Side-chain edits in a nanobody modelled against a RusA-like endonuclease

The target was a Holliday junction resolvase RusA-like endonuclease from an unclassified Bosea, or possibly one domain of it.

Target sequence: MKVVQLDLPLPVSANRIWRTTKTGRTYLNPEYKDWRKAALTSLWTQKPAGGFPYFSGAFDAQITVALKMRGDIDNRIKPLLDFLASAGIIENDKHAHGASITRSADVRAGMCRVHVYETKEAA

Starting nanobody (VHH, 116 residues): QVQLVESGGGLVQPRGSLRLSCAASGFISSIYYISWYRQAPGKEREMVSTIYIRLDMANYSDSVKGRFTISRDNAKNTVYLHMNSLKPEDTAVYYCNARTSSGSPWGQGTQVTVSS

A model of the two together, with the target as the first chain:
Amino acid sequence: MKVVQLDLPLPVSANRIWRTTKTGRTYLNPEYKDWRKAALTSLWTQKPAGGFPYFSGAFDAQITVALKMRGDIDNRIKPLLDFLASAGIIENDKHAHGASITRSADVRAGMCRVHVYETKEAA
Amino acid sequence: QVQLVESGGGLVQPRGSLRLSCAASGFISSIYYISWYRQAPGKEREMVSTIYIRLDMANYSDSVKGRFTISRDNAKNTVYLHMNSLKPEDTAVYYCNARTSSGSPWGQGTQVTVSS
């Protein structure tokens, strides 16, 4: 069974991925770009021998954040799944069978934990 | 499917430089990242550097940081490994590997020998 477990820095909220100029032009938030760099560094240090598995089909994601994380927890799901797709771990976040996010004392402030696994027994 | 061909290996003196090429063909748009690996005789294959195509970012192993640079030529579908300040310990067969939506193909490898 394909499984990935990652400790990553907490992403910016989904509503802060994009910014708009005064002229109406849309661009990526620099904080989000910086987060992606930090996340990629973390990914590299956690790479298993032989590399990460690739999820081309249905998967489940379990995300854990710190107890005292400020803001809405659900806004952290999208940037994490988008990152995993860009890093070639999942094909596309549309294949998510389920995604959950919970608060836990086991996660340090500013961090999150992500478990991705194949969805078995597709209905 | 994606095919990879390495080139540019050879014999070089210590503190010399080489540029390796990894030319990609086939379903190029399926590539997420390309990695360089190396394997010296009697040793396990080790990752050297990775370039993430869609993020336009790269990572390096500690053993090559500051000496090697990975880059990409957009027009040629080719990834380069620029190796500087070469040491005898860098002697190995260098392989490129791609992560794609349909698999993780390897090239055939190119020999780099740094004379001691």

The site comprised a helical surface bearing target R36, K37, L40, W44, S86 and A87, and adjoining loops bearing K47, F52, Y54 and G88. Numbering is sequential along each chain, with no antibody scheme applied. All structures and binding outcomes were computed, and none was measured. Every edit was to the binder, and each mutant was compared with the running best, initially the starting design.

1. Y32→D + Y52→F was predicted to bind more weakly and was dropped. In CDR1, Y32 had hydrogen-bonded to target Y54 and rested against Y54 and G88, while Y52 in CDR2 had touched target L40. The mutant could not be placed reliably, and neither edit could be singled out.

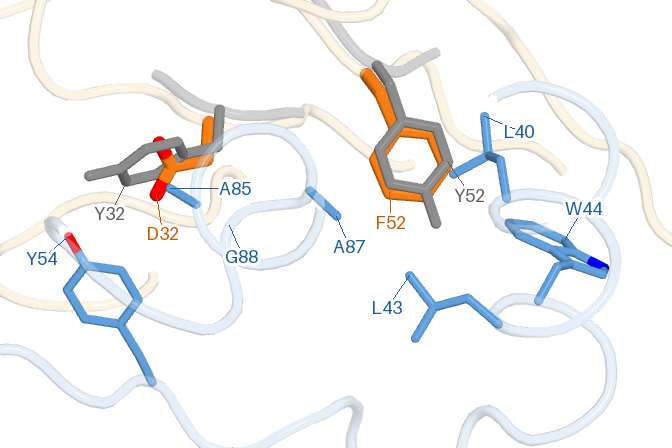
Y32→D + Y52→F near target L40, Y54 and G88, with old side chains gray, new ones orange and target residues blue. Dashes in these pictures mark polar contacts in a single prediction; some don't hold up in repeat predictions, and the text doesn't count them.

2. S35→Y + M57→L lowered predicted affinity sharply. S35 in CDR1 had only grazed target K47, whereas M57 in CDR2 had lain across R36, K37 and L40. A bulky ring at 35 may have crowded the interface, but the pose was uncertain and the edits were confounded.

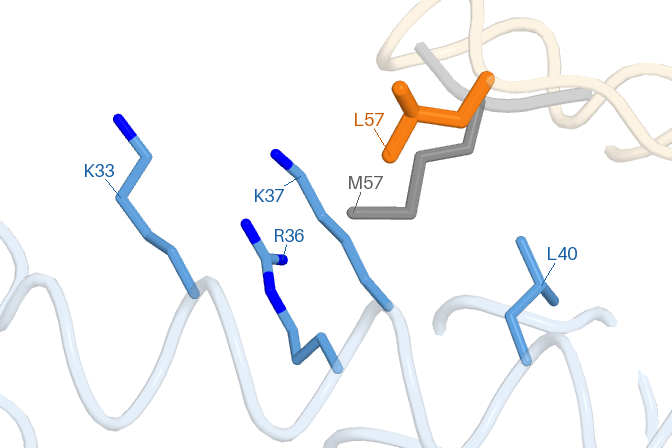
M57→L, laid onto the earlier design's pose, near target R36, K37 and L40.

3. Y32→M + S101→R scored above the starting design and became the running best. M32 kept contact with target Y54 and G88 without the tyrosine's hydrogen bond. In CDR3, residue 101 exchanged contact with Y54 for a salt bridge to target E91. Binder N59 also reached L40, and T50 drew away from W44. This mutant alone could not apportion the gain.

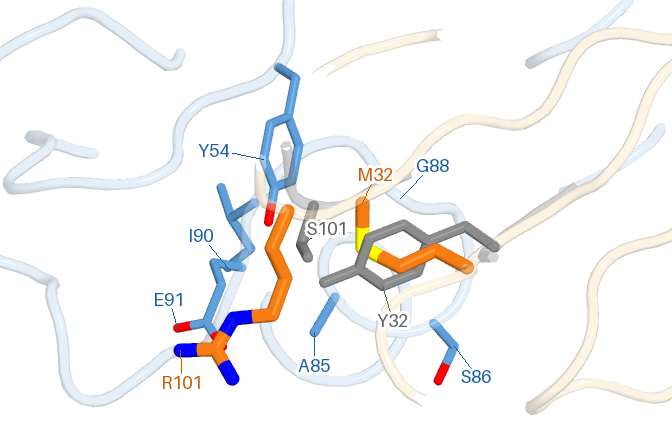
Y32→M + S101→R near target Y54, G88 and E91.

4. With N59→D + T100→L, predicted affinity fell steeply. N59 in CDR2 had rested on target L40 and W44, and T100 in CDR3 had skimmed Y54. A carboxylate beside those nonpolar residues could be costly, but no dependable pose emerged and the leucine may have contributed.

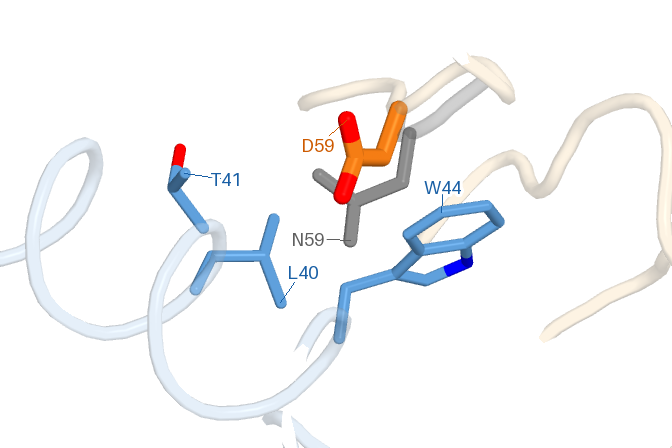
N59→D near target L40, T41 and W44.

5. M57→E raised predicted affinity and was carried forward. The glutamate kept the contacts with target K37 and L40 but lost R36. Its negative charge plausibly suited this basic stretch of helix, although no salt bridge appeared in this model.

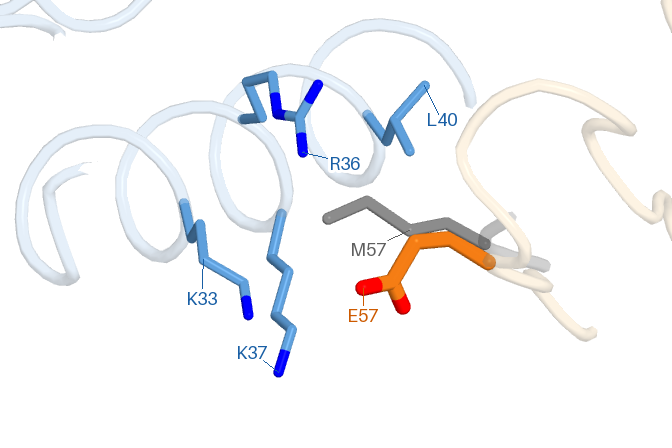
M57→E near target R36, K37 and L40.

6. T50→Y scored far below the running best. The small CDR2 threonine had sat just within reach of target W44 and K47. The mutant had no trustworthy pose, so a lack of room for the ring was only a possible explanation.

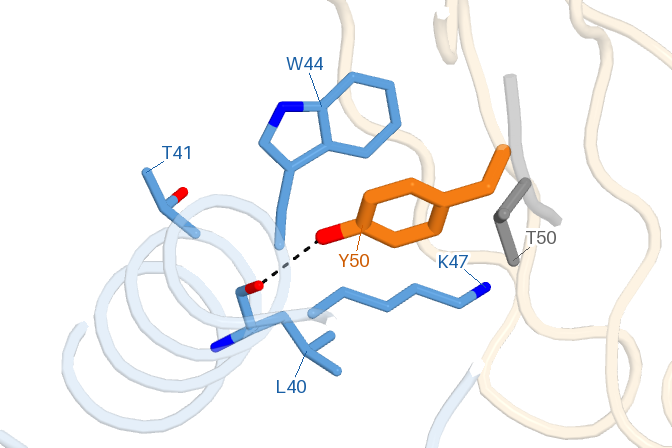
T50→Y near target W44 and K47.

7. N59→R was predicted to bind much more tightly and became the running best. Arginine retained contact with target L40 and W44 and added hydrogen bonds to T41 and the K37 backbone. Its long stem apparently covered the nonpolar surface while its tip reached polar partners. Elsewhere, binder E57 formed a salt bridge with K37, R54 met S86, and the backbone of framework Y60 hydrogen-bonded to W44.

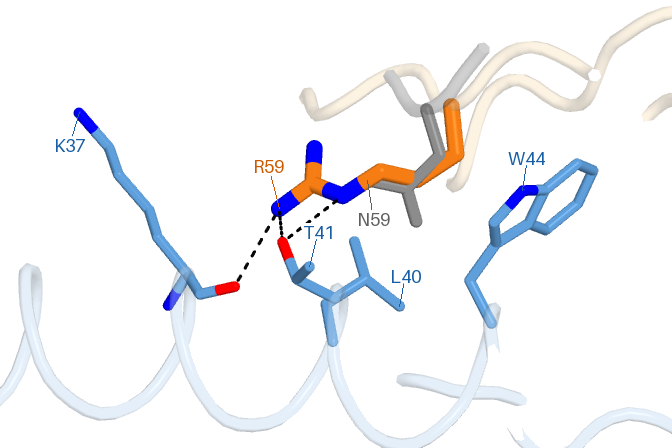
N59→R near target K37, L40, T41 and W44.

8. R101→S left predicted affinity about the same, so arginine stayed. By then R101 touched target E91 without a salt bridge. Serine only brushed E91 and Y54, and binder R99 gained a hydrogen bond to the G88 backbone. This neutral reversion suggested that M32 had supplied the gain in mutant 3, although the background had since changed.

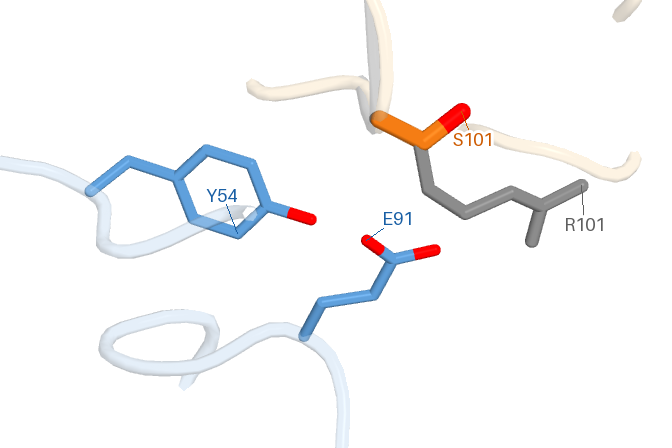
R101→S near target Y54 and E91.

9. Y52→M caused a large fall in predicted affinity. The tyrosine had contacted target L40 and A87, and its replacement yielded no credible pose. A flexible nonpolar chain seemed a poor substitute for a flat ring.

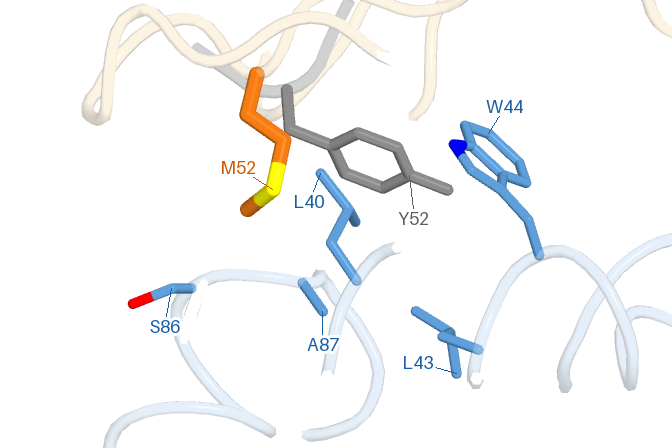
Y52→M near target L40, W44 and A87.

10. E57→L was predicted to bind more weakly. Leucine still touched target K37 and L40 but could not form the salt bridge to K37. As in mutant 5, glutamate outscored a nonpolar residue, pointing to charge as the useful property.

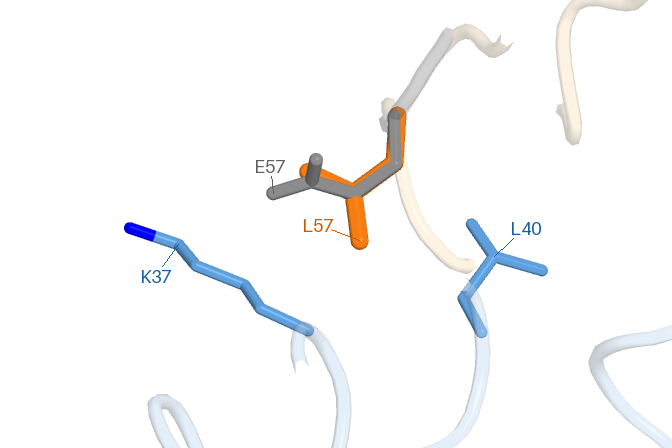
E57→L near target K37 and L40.

11. Y52→K scored far below the running best. It replaced the ring beside target L40 and A87 with a flexible, charged chain, probably ill suited to that nonpolar patch. The modelled placement was too uncertain to show new contacts.

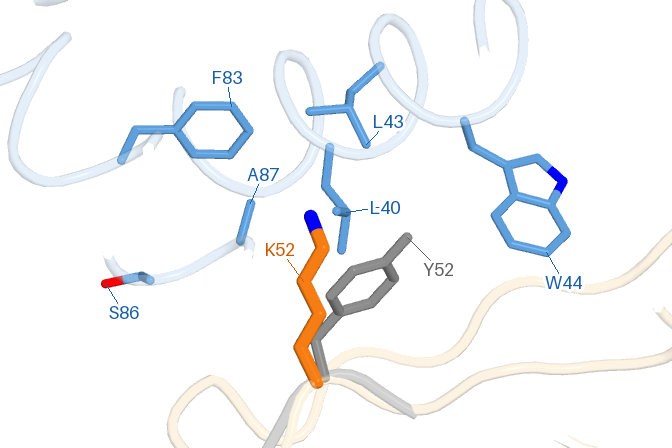
Y52→K, laid onto the earlier design's pose, near target L40, W44 and A87.

12. Under Y52→R, predicted affinity again dropped sharply, and the pose was unresolved. Arginine's flat tip apparently could not replace the ring against target L40 and A87. Since neutral methionine had also fared badly, losing the ring was a likelier common cause than charge.

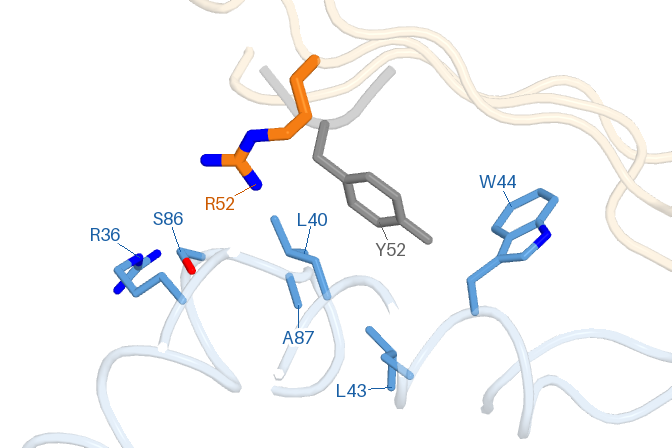
Y52→R near target L40, W44 and A87.

13. R54→T + L55→Y, both in CDR2, was predicted to bind far more weakly. T54 still touched target S86, and Y55 added F83 and A87 to the leucine's contacts with R36, L40 and S86. Binder R99 gained a hydrogen bond to the G88 backbone, while Y52 lost A87. The larger residue at 55 may have displaced Y52, but the contacts did not clearly explain so large a fall.

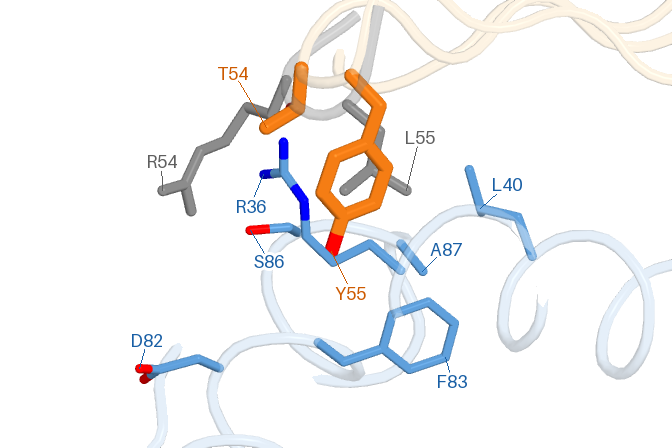
R54→T + L55→Y near target R36, L40, F83, S86 and A87.

14. Y52→F + L55→R scored far below the running best and gave no reliable pose. The edits removed the hydroxyl from the ring beside target L40 and A87 and put a positive charge where leucine had touched R36, L40 and S86. Repulsion from R36 was plausible, but neither edit was tested alone.

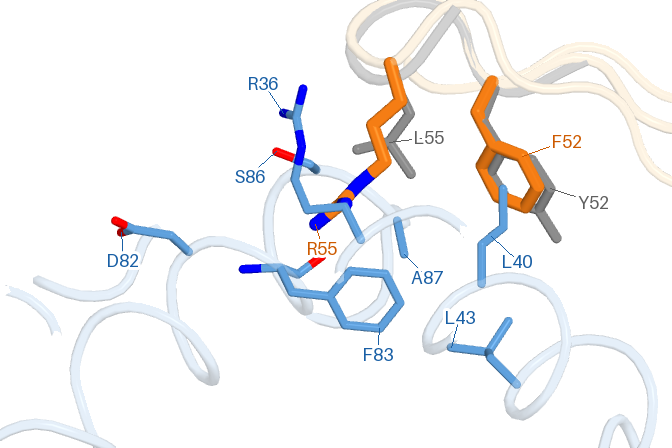
Y52→F + L55→R, laid onto the earlier design's pose, near target R36, L40, S86 and A87.

15. R59→N + R101→L reduced predicted affinity greatly. L101 still touched target E91. N59 kept L40 and W44 but lost the hydrogen bonds to T41 and the K37 backbone. The E57 salt bridge also disappeared, as did the contacts of binder T50 with W44 and R54 with S86. Mutants 7 and 8 made position 59 the likely cause.

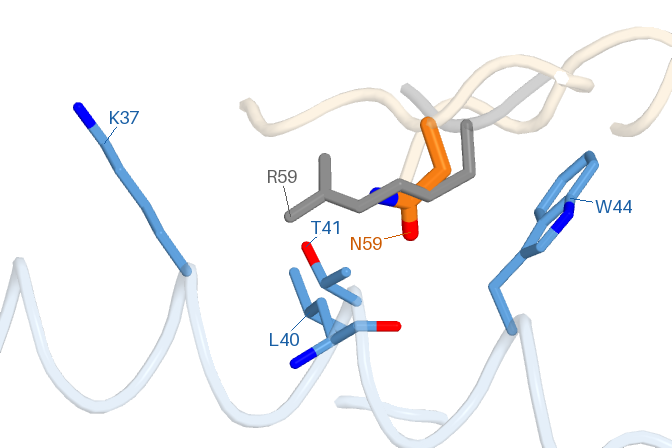
R59→N near target K37, L40, T41 and W44.

16. Y33→Q + Y52→F raised predicted affinity, and both edits were carried forward. In CDR1, Q33 largely withdrew from the tyrosine's contacts with target A87 and G88, while F52 added W44 to L40 and A87. Binder M32 shifted from G88 to E91, framework M47 made a backbone-to-backbone hydrogen bond with A49, and R99 bonded to the G88 backbone. Neither edit could be credited alone, but F52 was acceptable here, casting suspicion on its partners in mutants 1 and 14.

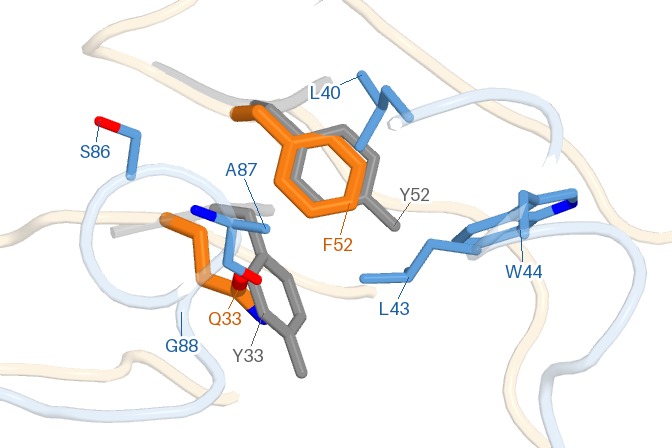
Y33→Q + Y52→F near target L40, W44, A87 and G88.

17. M32→L was predicted to bind more weakly. Leucine kept target Y54 but touched G88 in place of E91. Binder L55 gained A87, while the backbone hydrogen bonds from M47 to A49 and from T100 to Y54 were lost. Unbranched methionine may have fitted between these loops more easily than leucine or the original tyrosine.

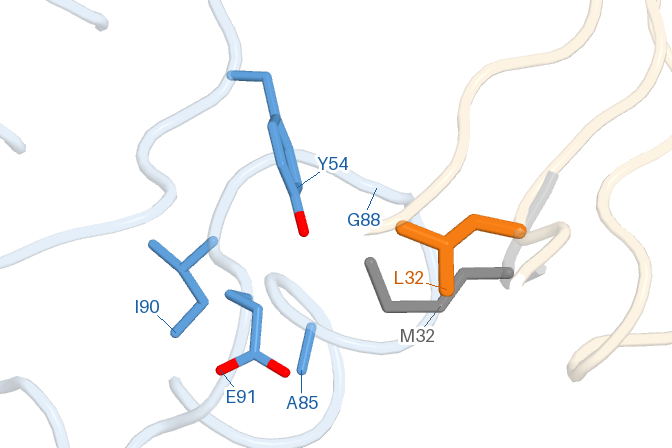
M32→L near target Y54, G88 and E91.

18. R101→T scored level with the running best and was not adopted. Threonine touched target E91 as arginine had, again suggesting that a positive charge mattered little here.

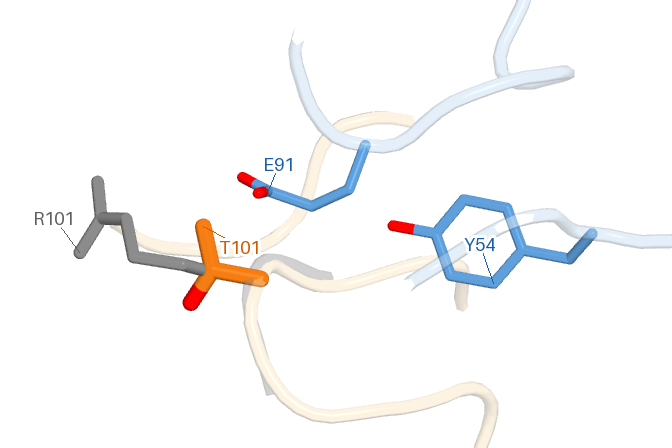
R101→T near target Y54 and E91.

19. R59→K made little difference to predicted affinity, and arginine was retained. Lysine preserved the contacts with target L40 and W44 and the hydrogen bond to T41, losing the bond to the K37 backbone. That bond therefore seemed dispensable.

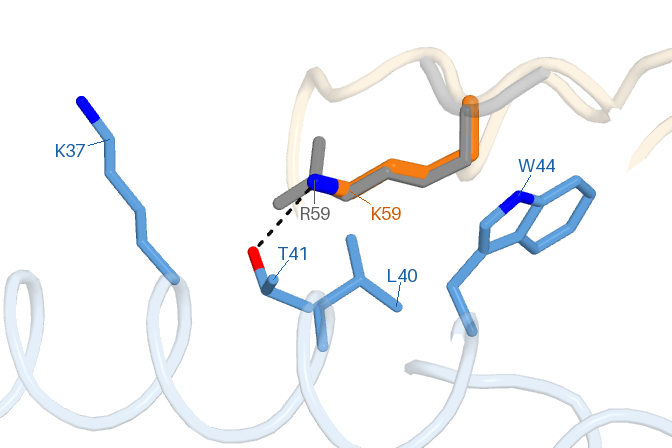
R59→K near target K37, L40, T41 and W44.

The best design overall was mutant 16, carrying Y32→M + Y33→Q + Y52→F + M57→E + N59→R + S101→R. It was predicted to bind far more tightly than the start, with a confidently modelled interface.

Final sequence: QVQLVESGGGLVQPRGSLRLSCAASGFISSIMQISWYRQAPGKEREMVSTIFIRLDEARYSDSVKGRFTISRDNAKNTVYLHMNSLKPEDTAVYYCNARTRSGSPWGQGTQVTVSS

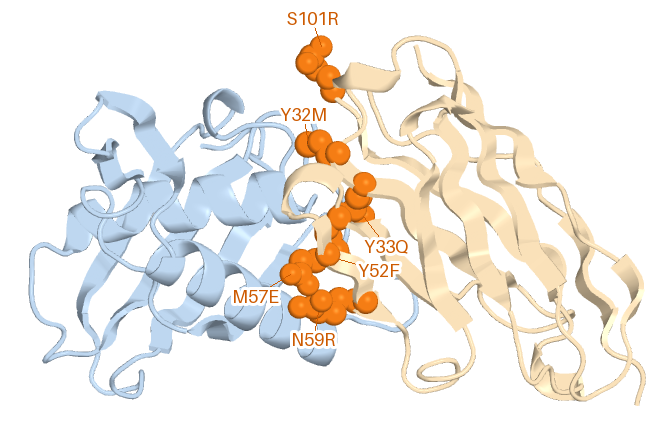
The whole final complex, with the target pale blue, the binder pale orange and side chains that differ from the start shown as orange spheres.

On the target's helical surface, the predictions favored a long, positive side chain at binder 59, arginine or lysine, lying over L40 and W44 and hydrogen-bonding to T41. They also favored glutamate at 57 beside target K37, an aromatic ring at 52 against L40 and A87, and threonine at 50 beside W44. On the loops, methionine was preferred at binder 32 against target Y54. Binder M47 and R99 bonded to the target's loop backbone but were never varied, while 101 accepted arginine, serine or threonine.

The predictions disfavored methionine, lysine or arginine at 52, tyrosine at 50, leucine at 32 or 57, and asparagine at 59. Aspartate at 32 or 59, tyrosine at 35, and replacements for L55 were suspect, though tested only alongside other edits. Overall, matching shape and charge to the site appeared to matter more than adding bulk.